The target was a ferredoxin from Bacillota, possibly a single domain of the protein.

Target sequence: MVGRREAVVTNDCVACGNCVTYCPVGAIEIAYGMYANVTSKKCIGCGRCERACPADVIKMVLRTEVSV

Starting minibinder sequence: SRRMEVYKMMSETHRAVQRVRGRSYRSYMRVLDRLRIKYPNFDYKDDILDIMDYRSMMLLIMAIAPDSRAGRREAKRLHRRAKRIKVRLMNRL

The predicted pose of the binder on its target:
């Protein structure tokens, strides 16, 4: 079951990689060596990555699962 | 293509830096020095190495002093430098 919040990484990310090691469910990876990517379905909304980000480019946001 | 070569070097460097995460500045510099030797004639090498140097310093700060206000302030300065170079590099590709 996914949480009510998910982590979103902004375009300012420089892919330092610190957040990857703090994610307890392996939802974050570095794509192309260029940015952090969060797999929304794996994210439990714990916020560890947001606290770990030294550049403050990760935000916890409410999921919007119903939209037409 | 040059874009693919940059992505390959960036991905390789990311993996190599992650293997030494939490060790010492010397360990990070050893990783970067090996990559400098491996890619001696790469046109974008200086920009890539600068980005990786800034990333490695950010990781070192967060491994040694993750709750330090001064450390996080320095990590943000490094982030701004890395981002400027990243944007410049991507505009050249």
């Amino acid at each position: 079951m996914v949480g009510r919040r998910e982590a979103v990484v902004t375009n300012d990310c420089v892919a330092c990689g610190n957040c990857v090691t703090y994610c307890p469910v392996g939802a974050i990876e570095i794509a192309y060596g260029m940015y952090a990517n969060v797999t929304s379905k794996k994210c439990i909304g714990c916020g560890r990555c947001e606290r770990a980000c030294p550049a403050d480019v990760i935000k916890m946001v409410l999921r919007t699962e119903v939209s037409v | 293509s040059r874009r693919m070569e940059v992505y390959k070097m960036m991905s390789e460097t990311h993996r190599a830096v992650q293997r030494v995460r939490g060790r010492s500045y010397r360990s990070y510099m050893r990783v970067l020095d090996r990559l400098r030797i491996k890619y001696p004639n790469f046109d974008y090498k200086d920009d890539i190495l600068d980005i990786m140097d800034y990333r490695s310093m950010m990781l070192l700060i967060m491994a040694i002093a993750p709750d330090s206000r001064a450390g996080r302030r320095e990590a943000k300065r490094l982030h701004r430098r890395a981002k400027r170079i990243k944007v410049r590099l991507m505009n050249r590709l």

All structures were computed, and the effect of each mutation was inferred from the predicted interface rather than measured.

The first design placed asparagine at both His14, in binder helix 1, and His79, in helix 4. Predicted binding was improved. His14 had rested against target Ile30, whereas Asn14 hydrogen-bonded to the target backbone at Ala15. Asn79 kept the histidine's hydrogen bond to the backbone of target Asp12 and its contacts with Val14 and Ala55. Compact amides may suit this exposed loop backbone, although neither mutation could be credited alone. This design became the parent.

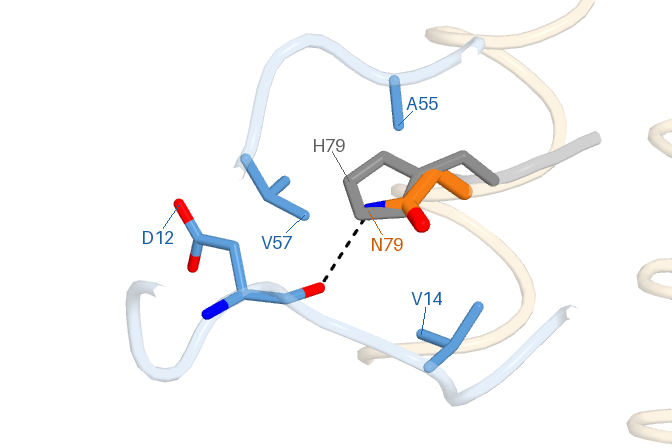
Asparagine in place of His79 near target Asp12, Val14, Ala55 and Val57, with the old side chain gray, the new one orange and the target's residues blue. Dashes in these pictures mark polar contacts in a single prediction; only those that persist from model to model count as bonds in the text.

Glycine in place of Ser11 (helix 1), together with lysine in place of Leu59 (helix 3), was strongly disfavored by the calculation. Glycine lost the serine's hydrogen bond to the backbone of target Gly33. Lys59 still lay against target Cys16 and Asn18, but brought a charge to a site that had held a hydrophobic side chain. Either change could have been costly.

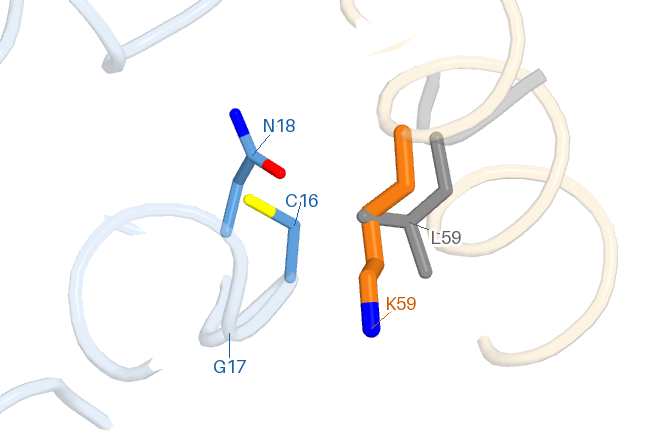
Lysine in place of Leu59, with target Cys16, Gly17 and Asn18.

With aspartate in place of Asn14 and tyrosine in place of Arg72 (helix 4), predicted binding was greatly reduced. Arg72 had hydrogen-bonded to the target backbone at Arg51 and Cys53, while tyrosine only leaned on Pro54. Asp14 exchanged the bond to target Ala15 for one to the Gly33 backbone and a contact with Ile30. An aromatic ring probably could not replace arginine's multiple donors, though the new negative charge may also have contributed.

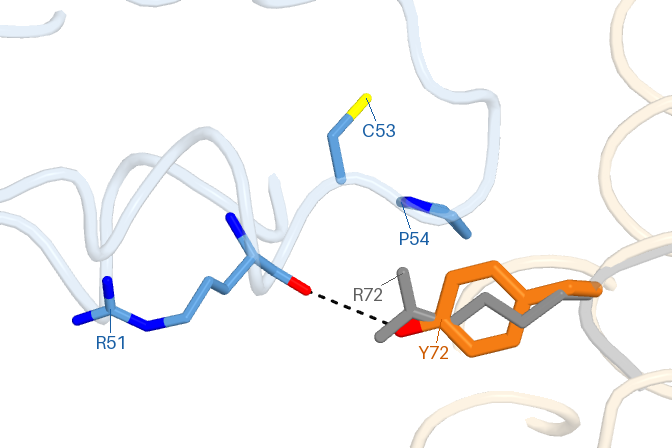
Tyrosine in place of Arg72, with target Arg51, Cys53 and Pro54.

A design with glycine in place of Ser11 and valine in place of Ala82 (helix 4) was inferior by the score. The hydrogen bond to target Gly33 was again lost, and Val82 met target Val14 just as alanine had. Both new residues are poorer helix formers than those they replaced, which may have added to the cost.

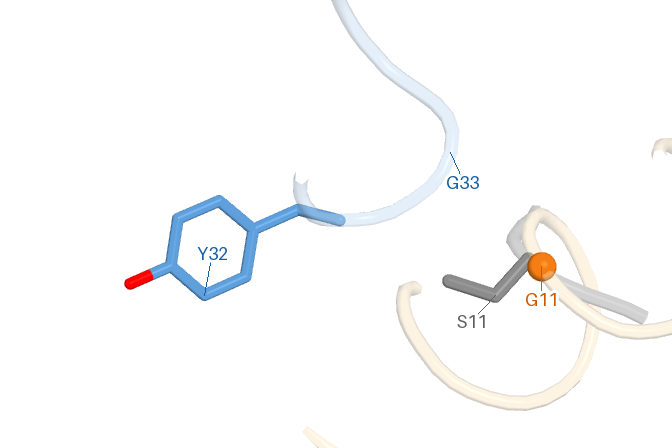
Glycine in place of Ser11, with target Tyr32 and Gly33.

Lysine in place of Arg55, a single mutation in helix 3, was favored by the calculation. Arginine had hydrogen-bonded to the target backbone at Val14, Ala15 and Gly33. Lysine kept the last two bonds and extended the side-chain contacts from Ala15 and Cys16 to Val14. Binder Arg21 also gained a bond to the backbone of target Gly17, while binder Ser11 lost its bond to Gly33. The slimmer cation may have fitted better between the two target loops. Lys55 was carried forward into the new parent.

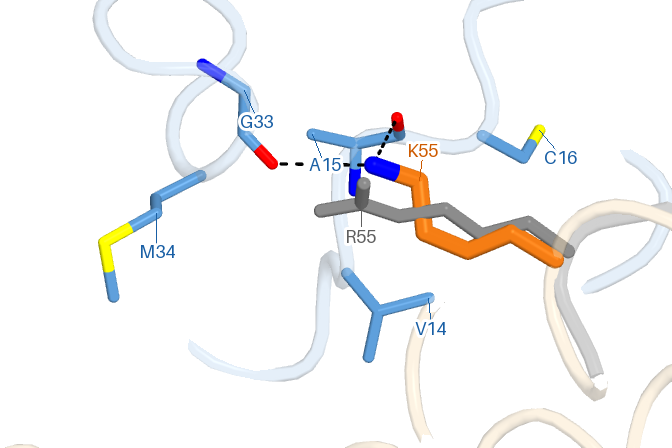
Lysine in place of Arg55, with target Val14, Ala15, Cys16, Gly33 and Met34.

Two helix 3 mutations, tyrosine in place of Met52 and isoleucine in place of Leu59, left predicted binding much reduced. Met52 had only grazed target Gly33, whereas Leu59 had covered Cys16 and Asn18; neither replacement held a consistent contact. Binder Lys55 lost its contacts with target Val14 and Cys16 and its bond to Ala15, and binder Tyr54 engaged Val14 instead. The helix appeared to have settled less favorably against the loop.

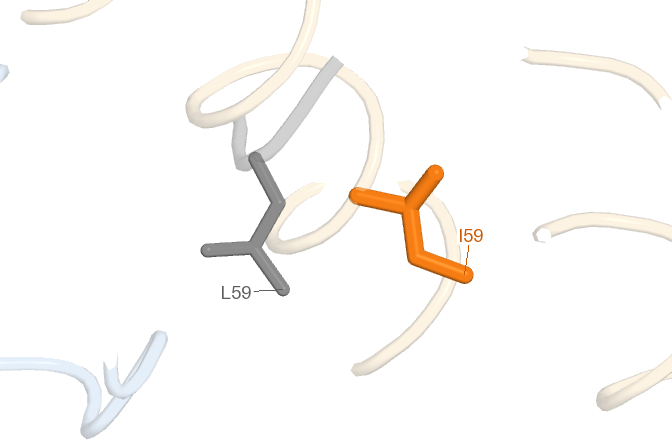
Isoleucine in place of Leu59, with the parent laid onto the new pose and no target residue near enough to be drawn.

The next design had glutamine in place of Arg72 and serine in place of Asn79, and it was disfavored. Gln72 made neither of arginine's bonds to the target backbone and only brushed Pro54. Ser79 kept the contact with target Ala55 but lost Val14 and the bond to Asp12. Binder Lys76 also lost contacts with target Ala55 and Asp56. Both replacements were shorter and probably could not reach their backbone partners.

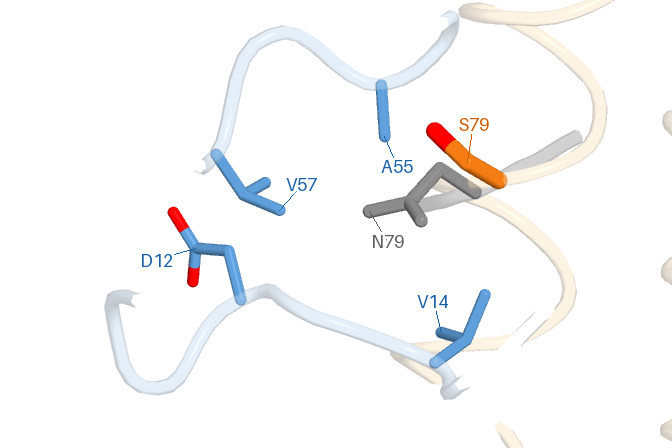
Serine in place of Asn79, with target Asp12, Val14, Ala55 and Val57.

Predicted binding was reduced by isoleucine in place of Leu59 combined with glutamine in place of Lys86 (helix 4). This time Ile59 retained the contacts with target Cys16 and Asn18. Gln86 stayed against target Met34 but lost lysine's hydrogen bonds to the backbone at Cys13 and Met34. An ammonium group can serve several carbonyls at once, so its removal was a plausible cause, although isoleucine was not tested alone.

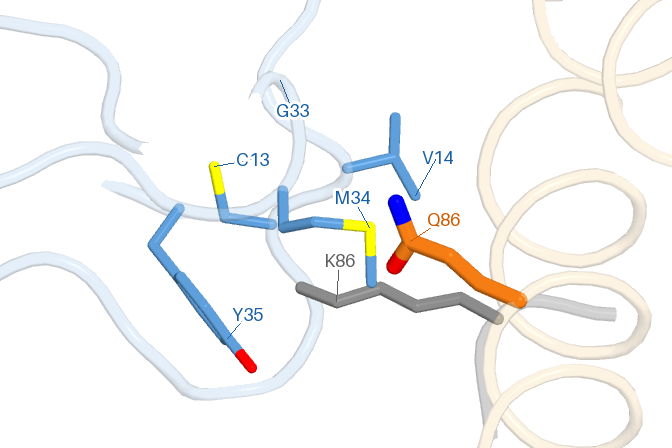
Glutamine in place of Lys86, with target Cys13, Val14, Gly33, Met34 and Tyr35.

Lysine in place of Met10 (helix 1) and leucine in place of Arg21 (the following loop) gave a design far inferior to the parent by the score. Met10 had lain across target Gly33 and Met34, and Arg21 had hydrogen-bonded to Thr21 and the Gly17 backbone. Neither new residue stayed in contact. The binder shifted, and its Tyr7 left target Tyr32 and Met34. Putting charge at a nonpolar contact while removing a polar one may have loosened both ends of helix 1.

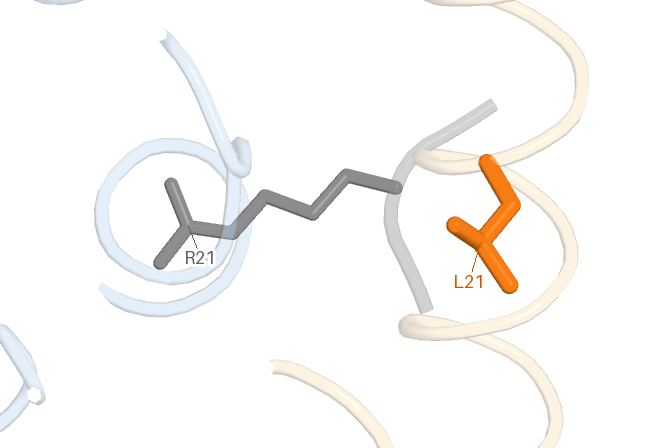
Leucine in place of Arg21, with the parent laid onto the new pose and no target residue near enough to be drawn.

When methionine in place of Leu59 was paired with asparagine in place of Ala82, predicted binding was sharply reduced. The parent's leucine had contacted target Cys16 and Asn18, and its alanine Val14, but the variant could not be placed reliably on the target. A larger, polar residue facing Val14 was one possible cause, though no new contacts were available to support this.

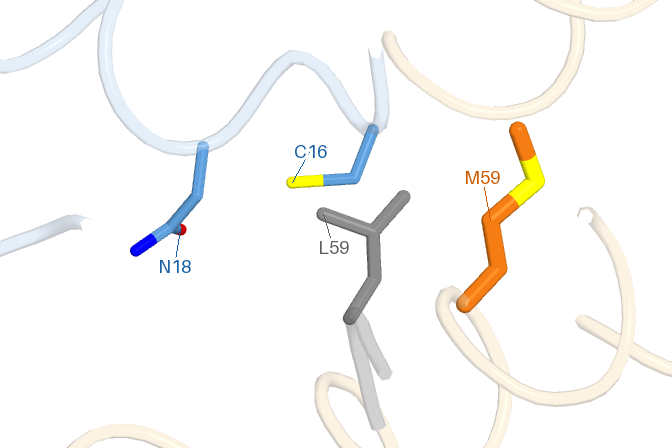
Methionine in place of Leu59, with the variant laid onto the parent's pose beside target Cys16 and Asn18.

The calculation heavily disfavored leucine in place of Ser11 together with phenylalanine in place of Gln18, both in helix 1. Ser11 had sat against target Tyr32, which the larger leucine hardly contacted. Phe18 lay over target Gly17 but could not reproduce glutamine's hydrogen bond to the Cys16 backbone. Binder Arg21 also lost its bond to target Gly17 and its close fit against Thr21. Hydrophobic bulk seemed a poor substitute for these polar residues.

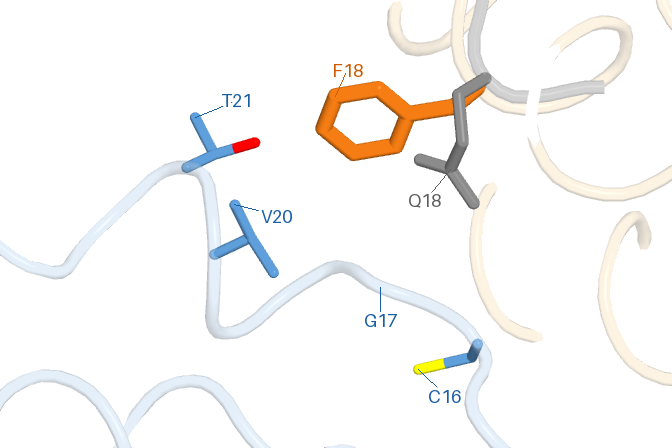
Phenylalanine in place of Gln18, with target Cys16, Gly17, Val20 and Thr21.

Aspartate in place of Ala82, with no other mutation, greatly reduced predicted binding. Alanine had sat directly against target Val14, and the variant had no dependable position on the target. Pressing a carboxylate against a nonpolar side chain would be costly. Since the designs carrying valine and asparagine here had also been inferior, the site probably preferred a residue that was both small and nonpolar.

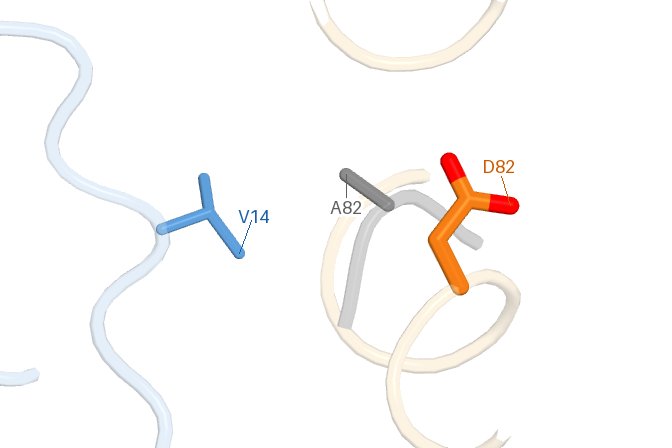
Aspartate in place of Ala82, with the variant laid onto the parent's pose beside target Val14.

Alanine in place of Leu59 and glutamine in place of Arg72 made the design markedly inferior by the score. Ala59 lost target Asn18 and scarcely reached Cys16, while Gln72 again lacked the bonds to the target backbone at Arg51 and Cys53. Shortening both side chains probably weakened the hold of two helices at once.

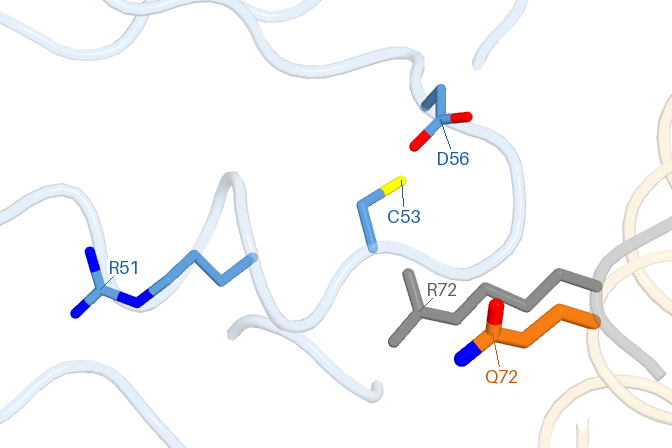
Glutamine in place of Arg72, with target Arg51, Cys53 and Asp56.

A design carrying leucine in place of Met62 (helix 3) and tyrosine in place of Lys83 (helix 4) was disfavored. Leu62 preserved the contacts with target Asn18 and Pro54. Tyr83 rested against target Asn11 and Asp12, but gave up lysine's hydrogen bond to the Asn11 backbone and its salt bridge with Asp12. Losing the cation beside this acidic residue was the likelier explanation, though the two effects were not separated.

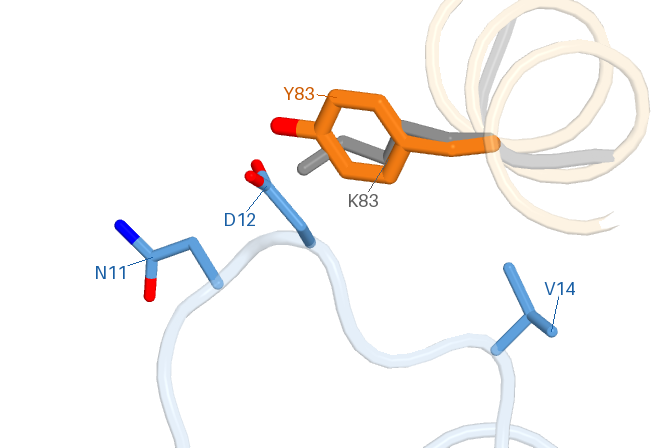
Tyrosine in place of Lys83, with target Asn11, Asp12 and Val14.

With arginine in place of Gln18 and phenylalanine in place of Ala75 (helix 4), predicted binding was reduced. Phe75 widened alanine's contact with target Pro54 to include Cys16 and Ala55. Arg18, however, lost the hydrogen bond to the backbone of target Cys16, and binder Arg21 lost its bond to target Gly17. The added nonpolar contact either failed to offset these losses or itself crowded the interface.

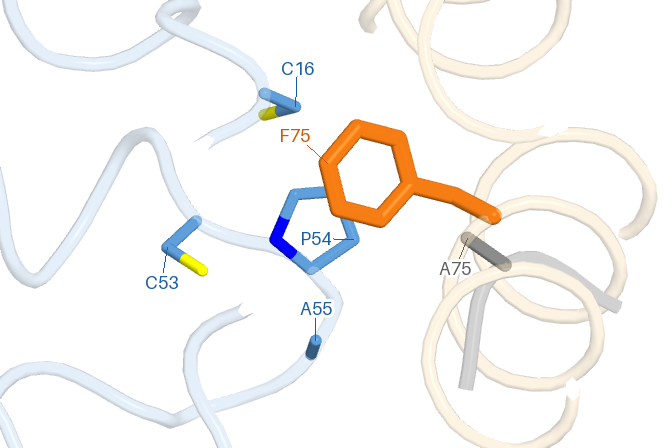
Phenylalanine in place of Ala75, with target Cys16, Cys53, Pro54 and Ala55.

Phenylalanine in place of Leu35 (helix 2) and arginine in place of Pro40 (the following loop) yielded a design superior by the score. Neither position made a persistent contact with the target before or after mutation, so the contacts did not explain the result. An effect on the binder's own fold was possible. Both mutations were retained in the parent.

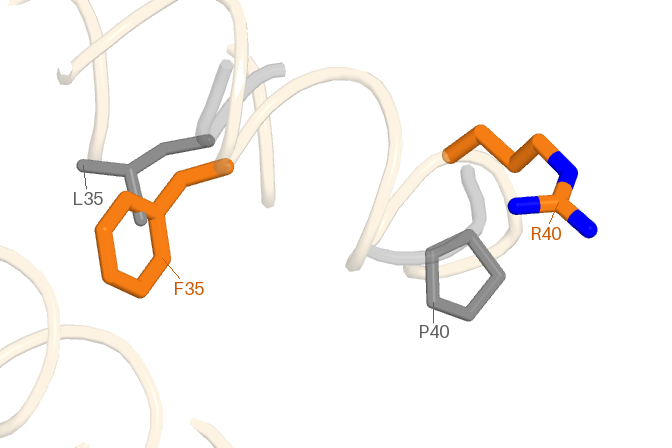
Phenylalanine in place of Leu35 and arginine in place of Pro40, with no target residue near enough to be drawn.

Aspartate in place of Met58, alone in helix 3, was strongly disfavored by the calculation. Methionine had covered target Val14 and Cys16, whereas aspartate left Val14 and lay against Cys16 and Pro54. Binder Lys55 lost its bond to the backbone of target Ala15, and binder Lys83 its bond to that of Asn11. A short, charged side chain was probably ill suited to this largely nonpolar patch.

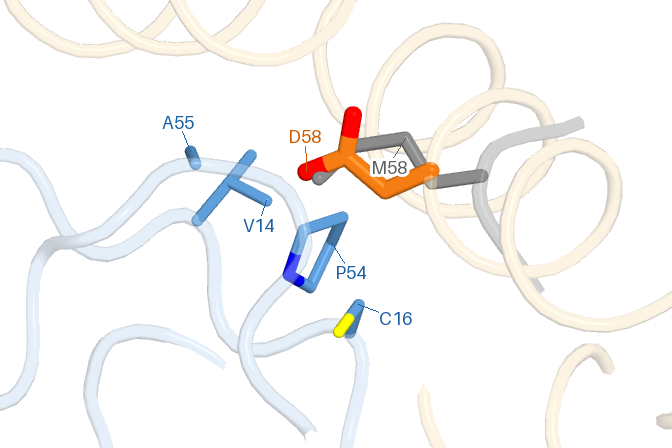
Aspartate in place of Met58, with target Val14, Cys16, Pro54 and Ala55.

The best design overall carried Asn14, Phe35, Arg40, Lys55 and Asn79. Its predicted binding was much improved over the start, and its interface was modelled with confidence.

Final sequence: SRRMEVYKMMSETNRAVQRVRGRSYRSYMRVLDRFRIKYRNFDYKDDILDIMDYKSMMLLIMAIAPDSRAGRREAKRLNRRAKRIKVRLMNRL

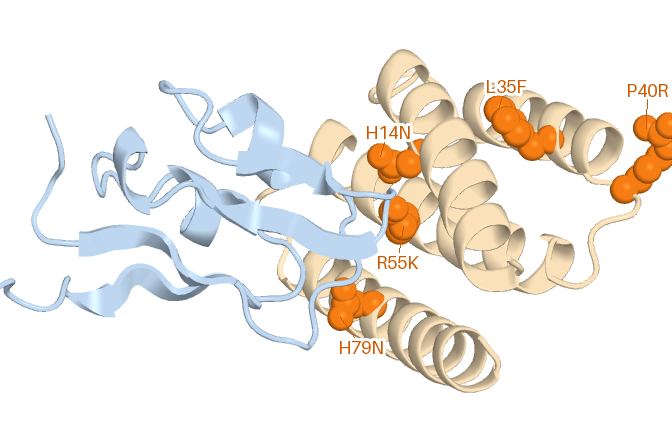
The final complex, with the target pale blue, the binder pale orange and the side chains that differ from the start shown as orange spheres.

The predictions favored a binder that covered the target's small nonpolar patches and surrounded them with hydrogen bonds to exposed loop backbone. On the binder, Met58 and the small Ala82 covered target Val14; Leu59 and Met62 spanned target Cys16, Asn18 and Pro54; and Tyr7, Met10 and Met90 gathered around target Met34.

Among the polar binder positions, lysine was preferred to arginine at 55, where it reached the target backbone at Ala15 and Gly33. Asparagines at 14 and 79 were favored as a pair over histidines. The favored designs also kept backbone-bonding side chains at binder Gln18, Arg21, Arg72 and Lys86, and salt bridges from binder Lys76 and Lys83 to target Asp56 and Asp12.

The clearest changes to avoid, by the calculation, were aspartates at binder positions 58 and 82, facing target Val14. Designs that replaced Ser11 or Leu59, or exchanged the interface cations for neutral residues, were also consistently disfavored, although that evidence came only from paired mutations.